This site, on a bacterial protein of the nuclear transport factor 2 family, mixes charge with grease. Arginines and lysines lie among aromatic and aliphatic side chains, so a binder has to cover nonpolar surface while leaving the charged groups beside it either paired or exposed to water. The binder here is a helical minibinder of 63 residues.

Target sequence: MDFESLIKKMTRAAVQGNGSTVVDCFTVDGVYHDVFYGDFTGRNIARMIEDYFHRDGKNFRWDIFDPVEQRNKGYARYVFSYDSRLKNFENKRAIFEGVAICTLSNGKISDYREIATATTGLALMGFPPAKISKFVAREADALVKRPESASHLTTSSTRS

Starting binder sequence: SRIERILKELVKNAKSDEAREAAEFLLQDYKRLRNTIFWDSEADEKEFEEKIRAYRLRFGGSS

In silico complex, binder last:
Amino acid sequence: MDFESLIKKMTRAAVQGNGSTVVDCFTVDGVYHDVFYGDFTGRNIARMIEDYFHRDGKNFRWDIFDPVEQRNKGYARYVFSYDSRLKNFENKRAIFEGVAICTLSNGKISDYREIATATTGLALMGFPPAKISKFVAREADALVKRPESASHLTTSSTRS
Amino acid sequence: SRIERILKELVKNAKSDEAREAAEFLLQDYKRLRNTIFWDSEADEKEFEEKIRAYRLRFGGSS
Repeated sequence: MDFESLIKKMTRAAVQGNGSTVVDCFTVDGVYHDVFYGDFTGRNIARMIEDYFHRDGKNFRWDIFDPVEQRNKGYARYVFSYDSRLKNFENKRAIFEGVAICTLSNGKISDYREIATATTGLALMGFPPAKISKFVAREADALVKRPESASHLTTSSTRS
Repeated sequence: SRIERILKELVKNAKSDEAREAAEFLLQDYKRLRNTIFWDSEADEKEFEEKIRAYRLRFGGSS
């Protein structure tokens, strides 16, 4: 399956709460890196869609724009939105802009990651600034732990 | 936390593979959801208390 069809199938299945179809878009060992819930593989991707996404939100929309694919990489810009089910933020409409970043293998996703405007959605739901700041700190902590960040963190300690 | 300690105890004391797997899922879900920005200590702790009660009803007498 080409990347455009694959990412549109995956995101539509997620909107519909069809966790099994989302998992079918991934390789056996494929990883879904979610900005809010963390990392998931296998059946746990389906549980994340059905029990976390659809626990905390409803009336989802996920529109894909400008899909591009080269070699084993696929990128697509998106707009994602839903109505909150969170107890203190019920029915607030959150909206996010982002870029889906996929590593592909044999017509399936082996790694799904995103760069998203998560804080805009939190702000639209009405999260207080202190909680949004804590989320940013968690995002920063996760980023500095990625192998890709390692040499960036040692630059100041490797002088001379 | 108190809920996490109870869930760990349920995993440890489970008398069947089915009971252990169910307790492990509850523990995994608790730890994952508690670490999200979406966690509400009052409402979500209550929800997990209900899930623990349902677990005990389903697997009662397994201790």

All structures and changes in binding described here are computed, and none has been confirmed by measurement.

In the starting model, the binder's second helix lies against the target's F40, R47, Y52 and R55. The following loop brings binder I37 and F38 to a hydrophobic patch that includes the target's F36 and F127. The third helix offers binder D44 and E47 to the target's R55. Substitutions, chosen by a script, are numbered along the binder. Each mutant is built on and compared with the baseline, the best design up to that point.

Q28->M, in the second helix, would make binding much stronger on this prediction. The glutamine hydrogen-bonds to the target's R47, whereas methionine gives up that bond and rests against the target's F40 and N44. Binder R32 also gains a hydrogen bond to the backbone of target Y37, while binder I37 loses touch with target L122. A flexible nonpolar chain probably suits this spot beside an aromatic ring better than an amide does. This mutant becomes the baseline.

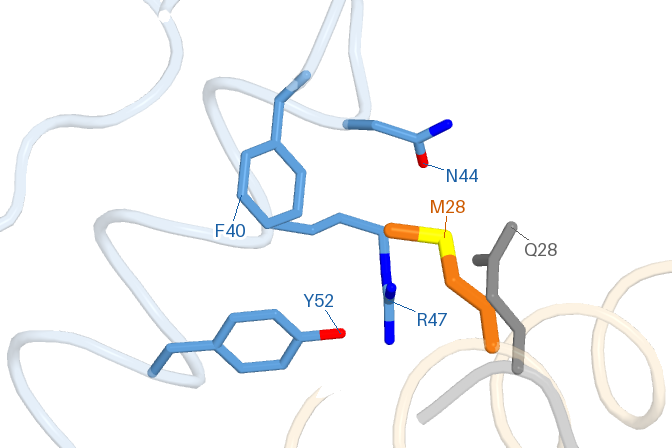
Q28->M, with the old side chain in gray, the new one in orange and the target's F40, N44, R47 and Y52 in blue. Only one of the repeated predictions is pictured each time, with dashes for its possible hydrogen bonds; the text follows the consensus of the predictions, so the two can differ.

D40->N with D44->A gives a large predicted loss of affinity. In the loop, binder position 40 trades a hydrogen bond to target N88 for a glancing contact with K87 and N88. In the third helix, alanine cannot keep the salt bridge to target R55. Farther off, the bridge from binder D29 to target R47 also disappears. The lost charge pairs are a plausible cause, but the two substitutions cannot be separated here. Neither is kept.

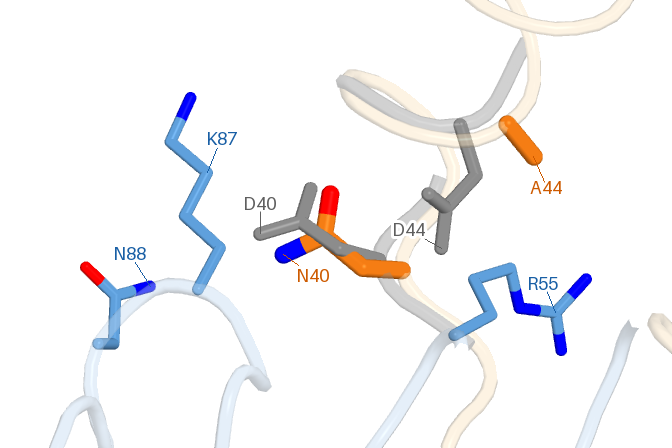
D40->N and D44->A near the target's R55, K87 and N88.

Applied together, I37->W and D44->E are predicted to be highly detrimental to binding. The binder's loop isoleucine nestles among the target's F36, F127, K131 and F135, but tryptophan meets only K134, and the glutamate makes no lasting contact with the target. The whole pose shifts, and the bridge between binder D29 and target R47 breaks. The indole may be too bulky for the patch, although the glutamate could share the blame. The baseline stands.

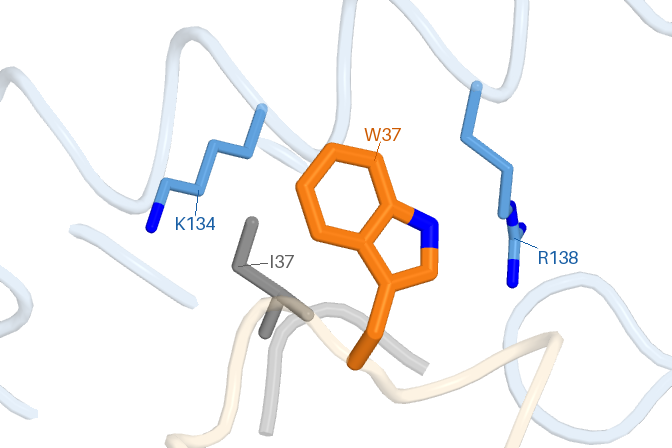
I37->W near the target's K134 and R138, with the old binder overlaid on the new pose.

M28->D is likely to bind far more weakly than the baseline. Aspartate forms a salt bridge with the target's R47 but gives up the methionine's contacts with target F40 and N44. Both polar residues seen at this position bond to R47, and both fare worse than methionine, which suggests that covering surface is worth more here than pairing with the arginine. Methionine stays.

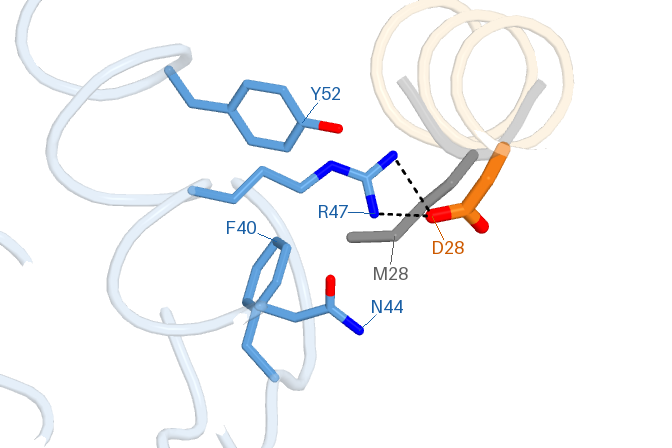
M28->D beside the target's F40, N44, R47 and Y52.

The predicted effect of R32->Y, in the second helix, is weaker binding. Arginine lies against the target's F40 and Y52 and hydrogen-bonds to the backbone of target Y37 and D39. Tyrosine keeps the ring contacts and the bond to D39 but loses the one to Y37. A single hydroxyl seems a poor replacement for a guanidinium group, which can donate in several directions. Arginine is retained.

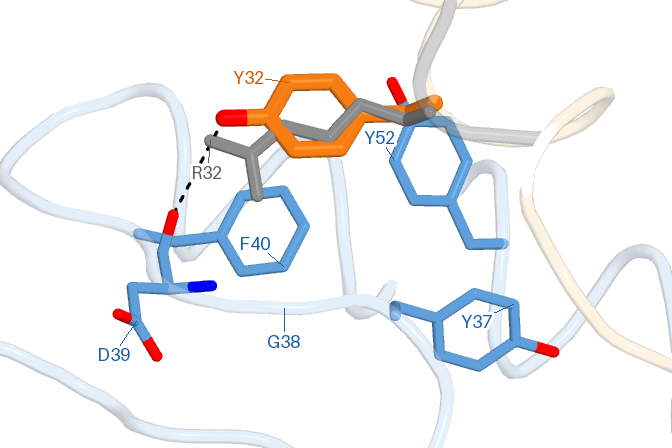
R32->Y beside the target's Y37, G38, D39, F40 and Y52.

Given D40->N and S41->P, the mutant is expected to surpass the baseline. Asparagine leans on the target's K87 in place of the aspartate's hydrogen bond to N88. Binder position 41, at the start of the third helix, has no stable target contact as either serine or proline. Proline often suits the first turn of a helix and may steady the neighbouring loop, but neither substitution can be credited alone. Both enter the baseline. Since D40->N is evidently tolerated here, suspicion for the earlier loss falls more on D44->A.

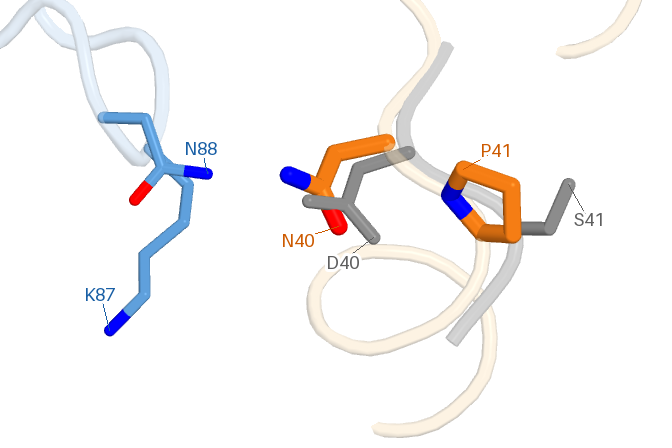
D40->N and S41->P near the target's K87 and N88.

R32->M with N40->S would, by prediction, make binding much weaker. Methionine still lies against the target's F40 and Y52 but cannot donate hydrogen bonds to the backbone of Y37 and D39. Serine, in the binder's loop, loses the contact with target K87. The result agrees with a need for donors at position 32, though the serine's share is unknown. Both are dropped.

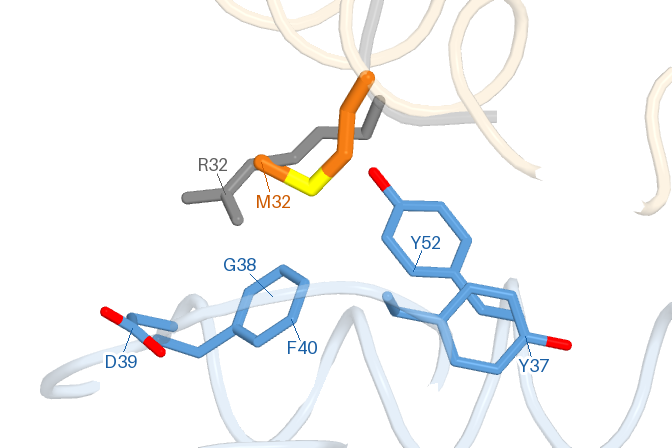
R32->M beside the target's Y37, G38, D39, F40 and Y52.

F25->N leaves predicted affinity about level with the baseline. In the second helix, phenylalanine touches the target's R43 and R47, and the smaller asparagine touches only R47. The ring and its contact with R43 apparently add little. With no clear gain, the baseline keeps phenylalanine.

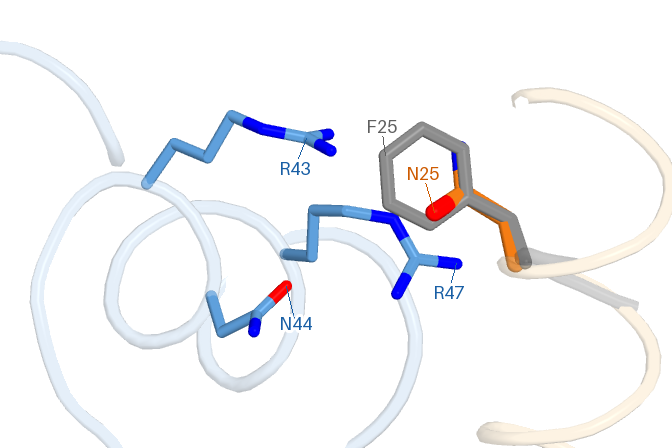
F25->N near the target's R43, N44 and R47.

Applied to this binder, D29->N and I37->L are predicted to be very harmful to binding. In the second helix, asparagine keeps the hydrogen bond and contact with target Y52. It loses the salt bridge to target R47, along with an unfavorable closeness to the like charge of target D51. Leucine retains the isoleucine's hydrophobic partners and adds a backbone hydrogen bond to target K131. The missing bridge is the more visible cause, but the pair does not isolate it. Neither is carried forward.

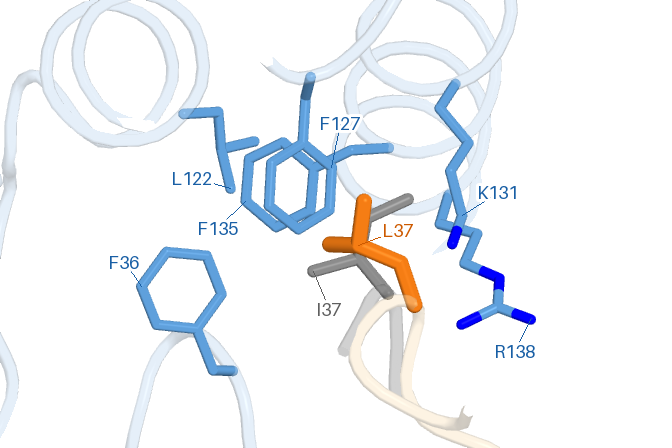
I37->L among the target's F36, L122, F127, K131, F135 and R138.

F25->N with L57->A is likely to be neutral relative to the baseline. Asparagine again holds the contact with target R47 and lets go of R43. Binder position 57, in the third helix, makes no regular contact with the target before or after. The result matches that of F25->N alone, and the baseline is unchanged.

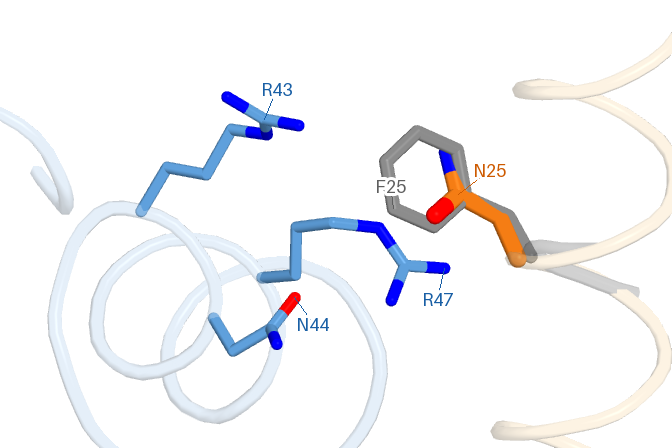
F25->N, from the mutant that also carries L57->A, near the target's R43, N44 and R47.

The computed effect of E47->G is a large drop in binding. The glutamate, in the binder's third helix, forms a salt bridge with the target's R55, and glycine has no side chain to offer. Glycine also tends to destabilize helices, so the loss may reflect both the missing charge pair and a looser helix. Glutamate stays.

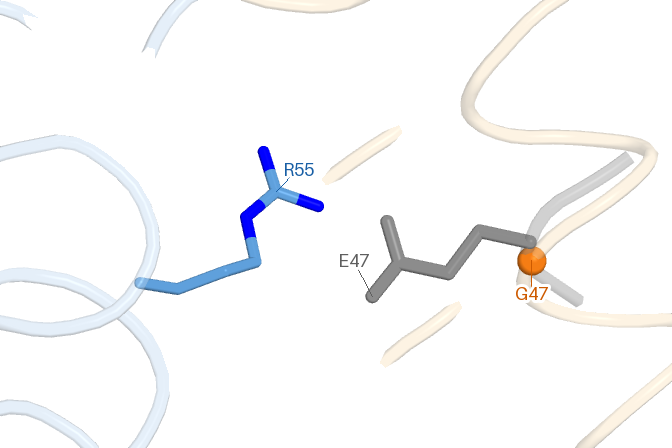
E47->G opposite the target's R55.

With L7->A, the mutant is expected to roughly equal the baseline. This position in the first helix does not engage the target as either residue. Binder M28 and D29 pick up contacts with target R47, and D29 is no longer close to target D51, but these small rearrangements have no evident net effect. The substitution is not adopted.

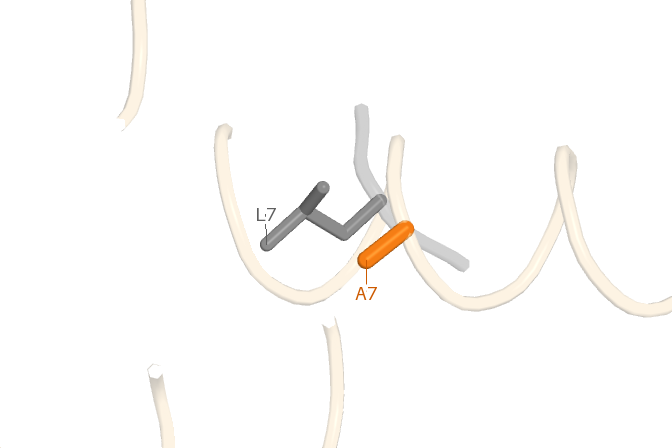
L7->A, with no target residue close enough to be drawn.

On this prediction, L57->A alone would make binding essentially no different. Neither side chain holds a contact with the target, so shortening it removes nothing from the interface. This agrees with the mutant that paired it with F25->N. The baseline keeps leucine.

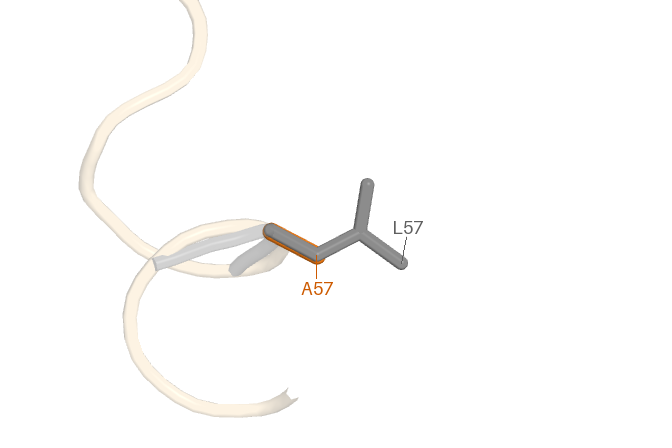
L57->A, with no target residue near enough to appear.

I37->V gives approximate parity in predicted affinity. Valine meets the same target residues as isoleucine, namely F36, L122, F127, K131 and F135, and adds a backbone hydrogen bond to K131. The patch seems content with a slightly smaller branched side chain. Leucine makes the same contacts, which hints that D29->N drove the loss in that pair. Isoleucine remains.

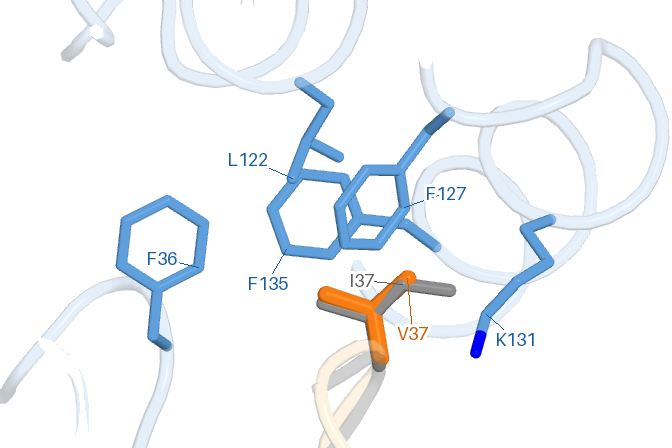
I37->V among the target's F36, L122, F127, K131 and F135.

Applied to the baseline, R32->H is predicted to be detrimental to binding. Histidine preserves the contacts with target F40 and Y52 but makes no hydrogen bond to the backbone of Y37 or D39, probably because it is too short. Tyrosine, methionine and histidine all cover the same rings, so arginine's advantage appears to lie in its backbone bonds. It is kept.

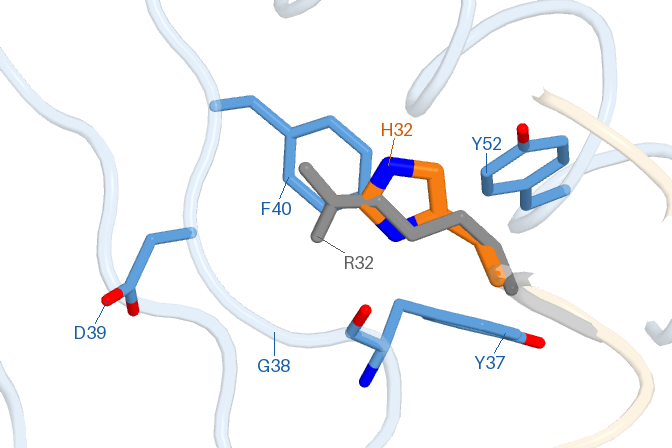
R32->H beside the target's Y37, G38, D39, F40 and Y52.

F25->M with A43->L is likely to weaken binding relative to the baseline. Methionine touches target R47 but not R43, as asparagine does without penalty. In the binder's third helix, leucine lies against target K87 just as alanine does. The contacts do not explain the loss. Crowding by the larger leucine is possible but is not tested separately, and both substitutions are set aside.

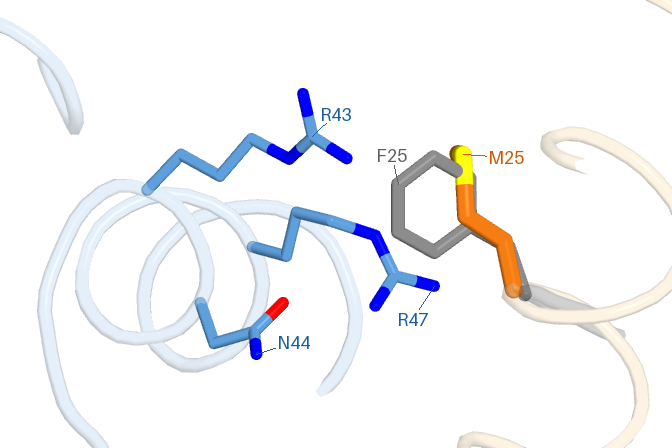
F25->M near the target's R43, N44 and R47.

The modelled effect of L33->R is much weaker binding. Leucine, in the second helix, sits against the target's Y37, Y52 and R55. Arginine loses the contact with Y37 and brings its positive charge close to R55. The bridge from binder D29 to target R47 is lost as well. Repulsion at a spot suited to a nonpolar side chain probably unsettles the surrounding interface. Leucine stays.

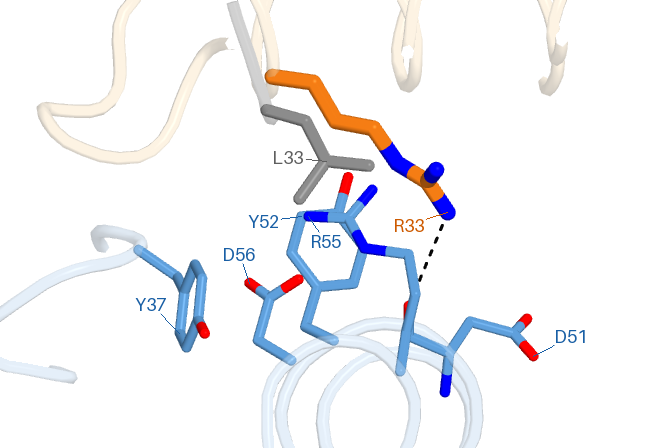
L33->R among the target's Y37, D51, Y52, R55 and D56.

Given D44->E alone, the mutant is expected to fall short of the baseline. Both acids form a salt bridge with the target's R55, so the contacts offer no clear explanation. The longer glutamate may reach the arginine with poorer geometry or at a greater cost in flexibility. Aspartate is retained.

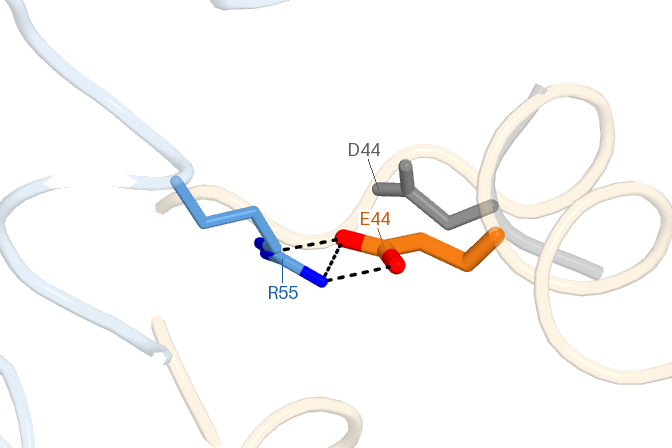
D44->E opposite the target's R55.

The best design overall carries Q28->M, D40->N and S41->P, and is predicted to bind far better than the starting binder. Its interface is modelled with confidence. In that model, binder M28 rests against target N44, and binder E21 forms a salt bridge with target R43.

Final binder sequence: SRIERILKELVKNAKSDEAREAAEFLLMDYKRLRNTIFWNPEADEKEFEEKIRAYRLRFGGSS

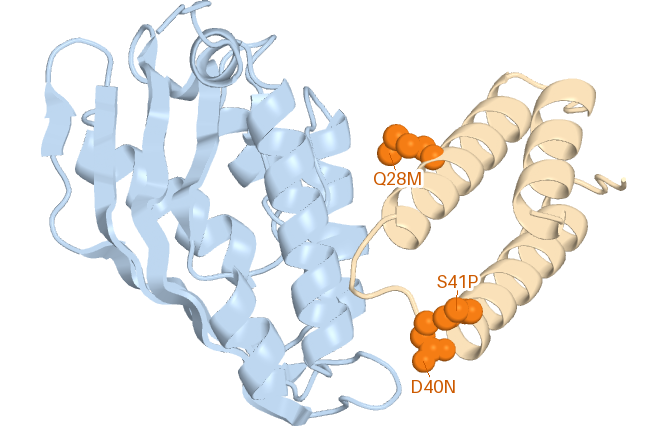
The final complex, with the target in pale blue, the binder in pale orange and the side chains that differ from the start as orange spheres.

For this target, the predictions favor a binder that pairs the arginines with acids and covers the surface around them with nonpolar side chains. Target R55 is best met by aspartate at binder position 44 and glutamate at 47. Target R47 appears to want aspartate at binder position 29, though that evidence comes from a double mutant. On the binder's second helix, the models prefer methionine at 28, leucine at 33 and arginine at 32, where it reaches the backbone of target Y37 and D39.

In the binder's loop, isoleucine or valine at 37 suits the hydrophobic patch, alongside F38, which is never varied. Asparagine at 40 and proline at 41 are favored as a pair. Binder positions 7 and 57 tolerate alanine, and 25 tolerates asparagine. The predictions argue against a polar residue at binder position 28, a positive charge at 33, replacing the arginine at 32, lengthening the acid at 44 or removing those that face target R55, and probably against a bulky ring at 37.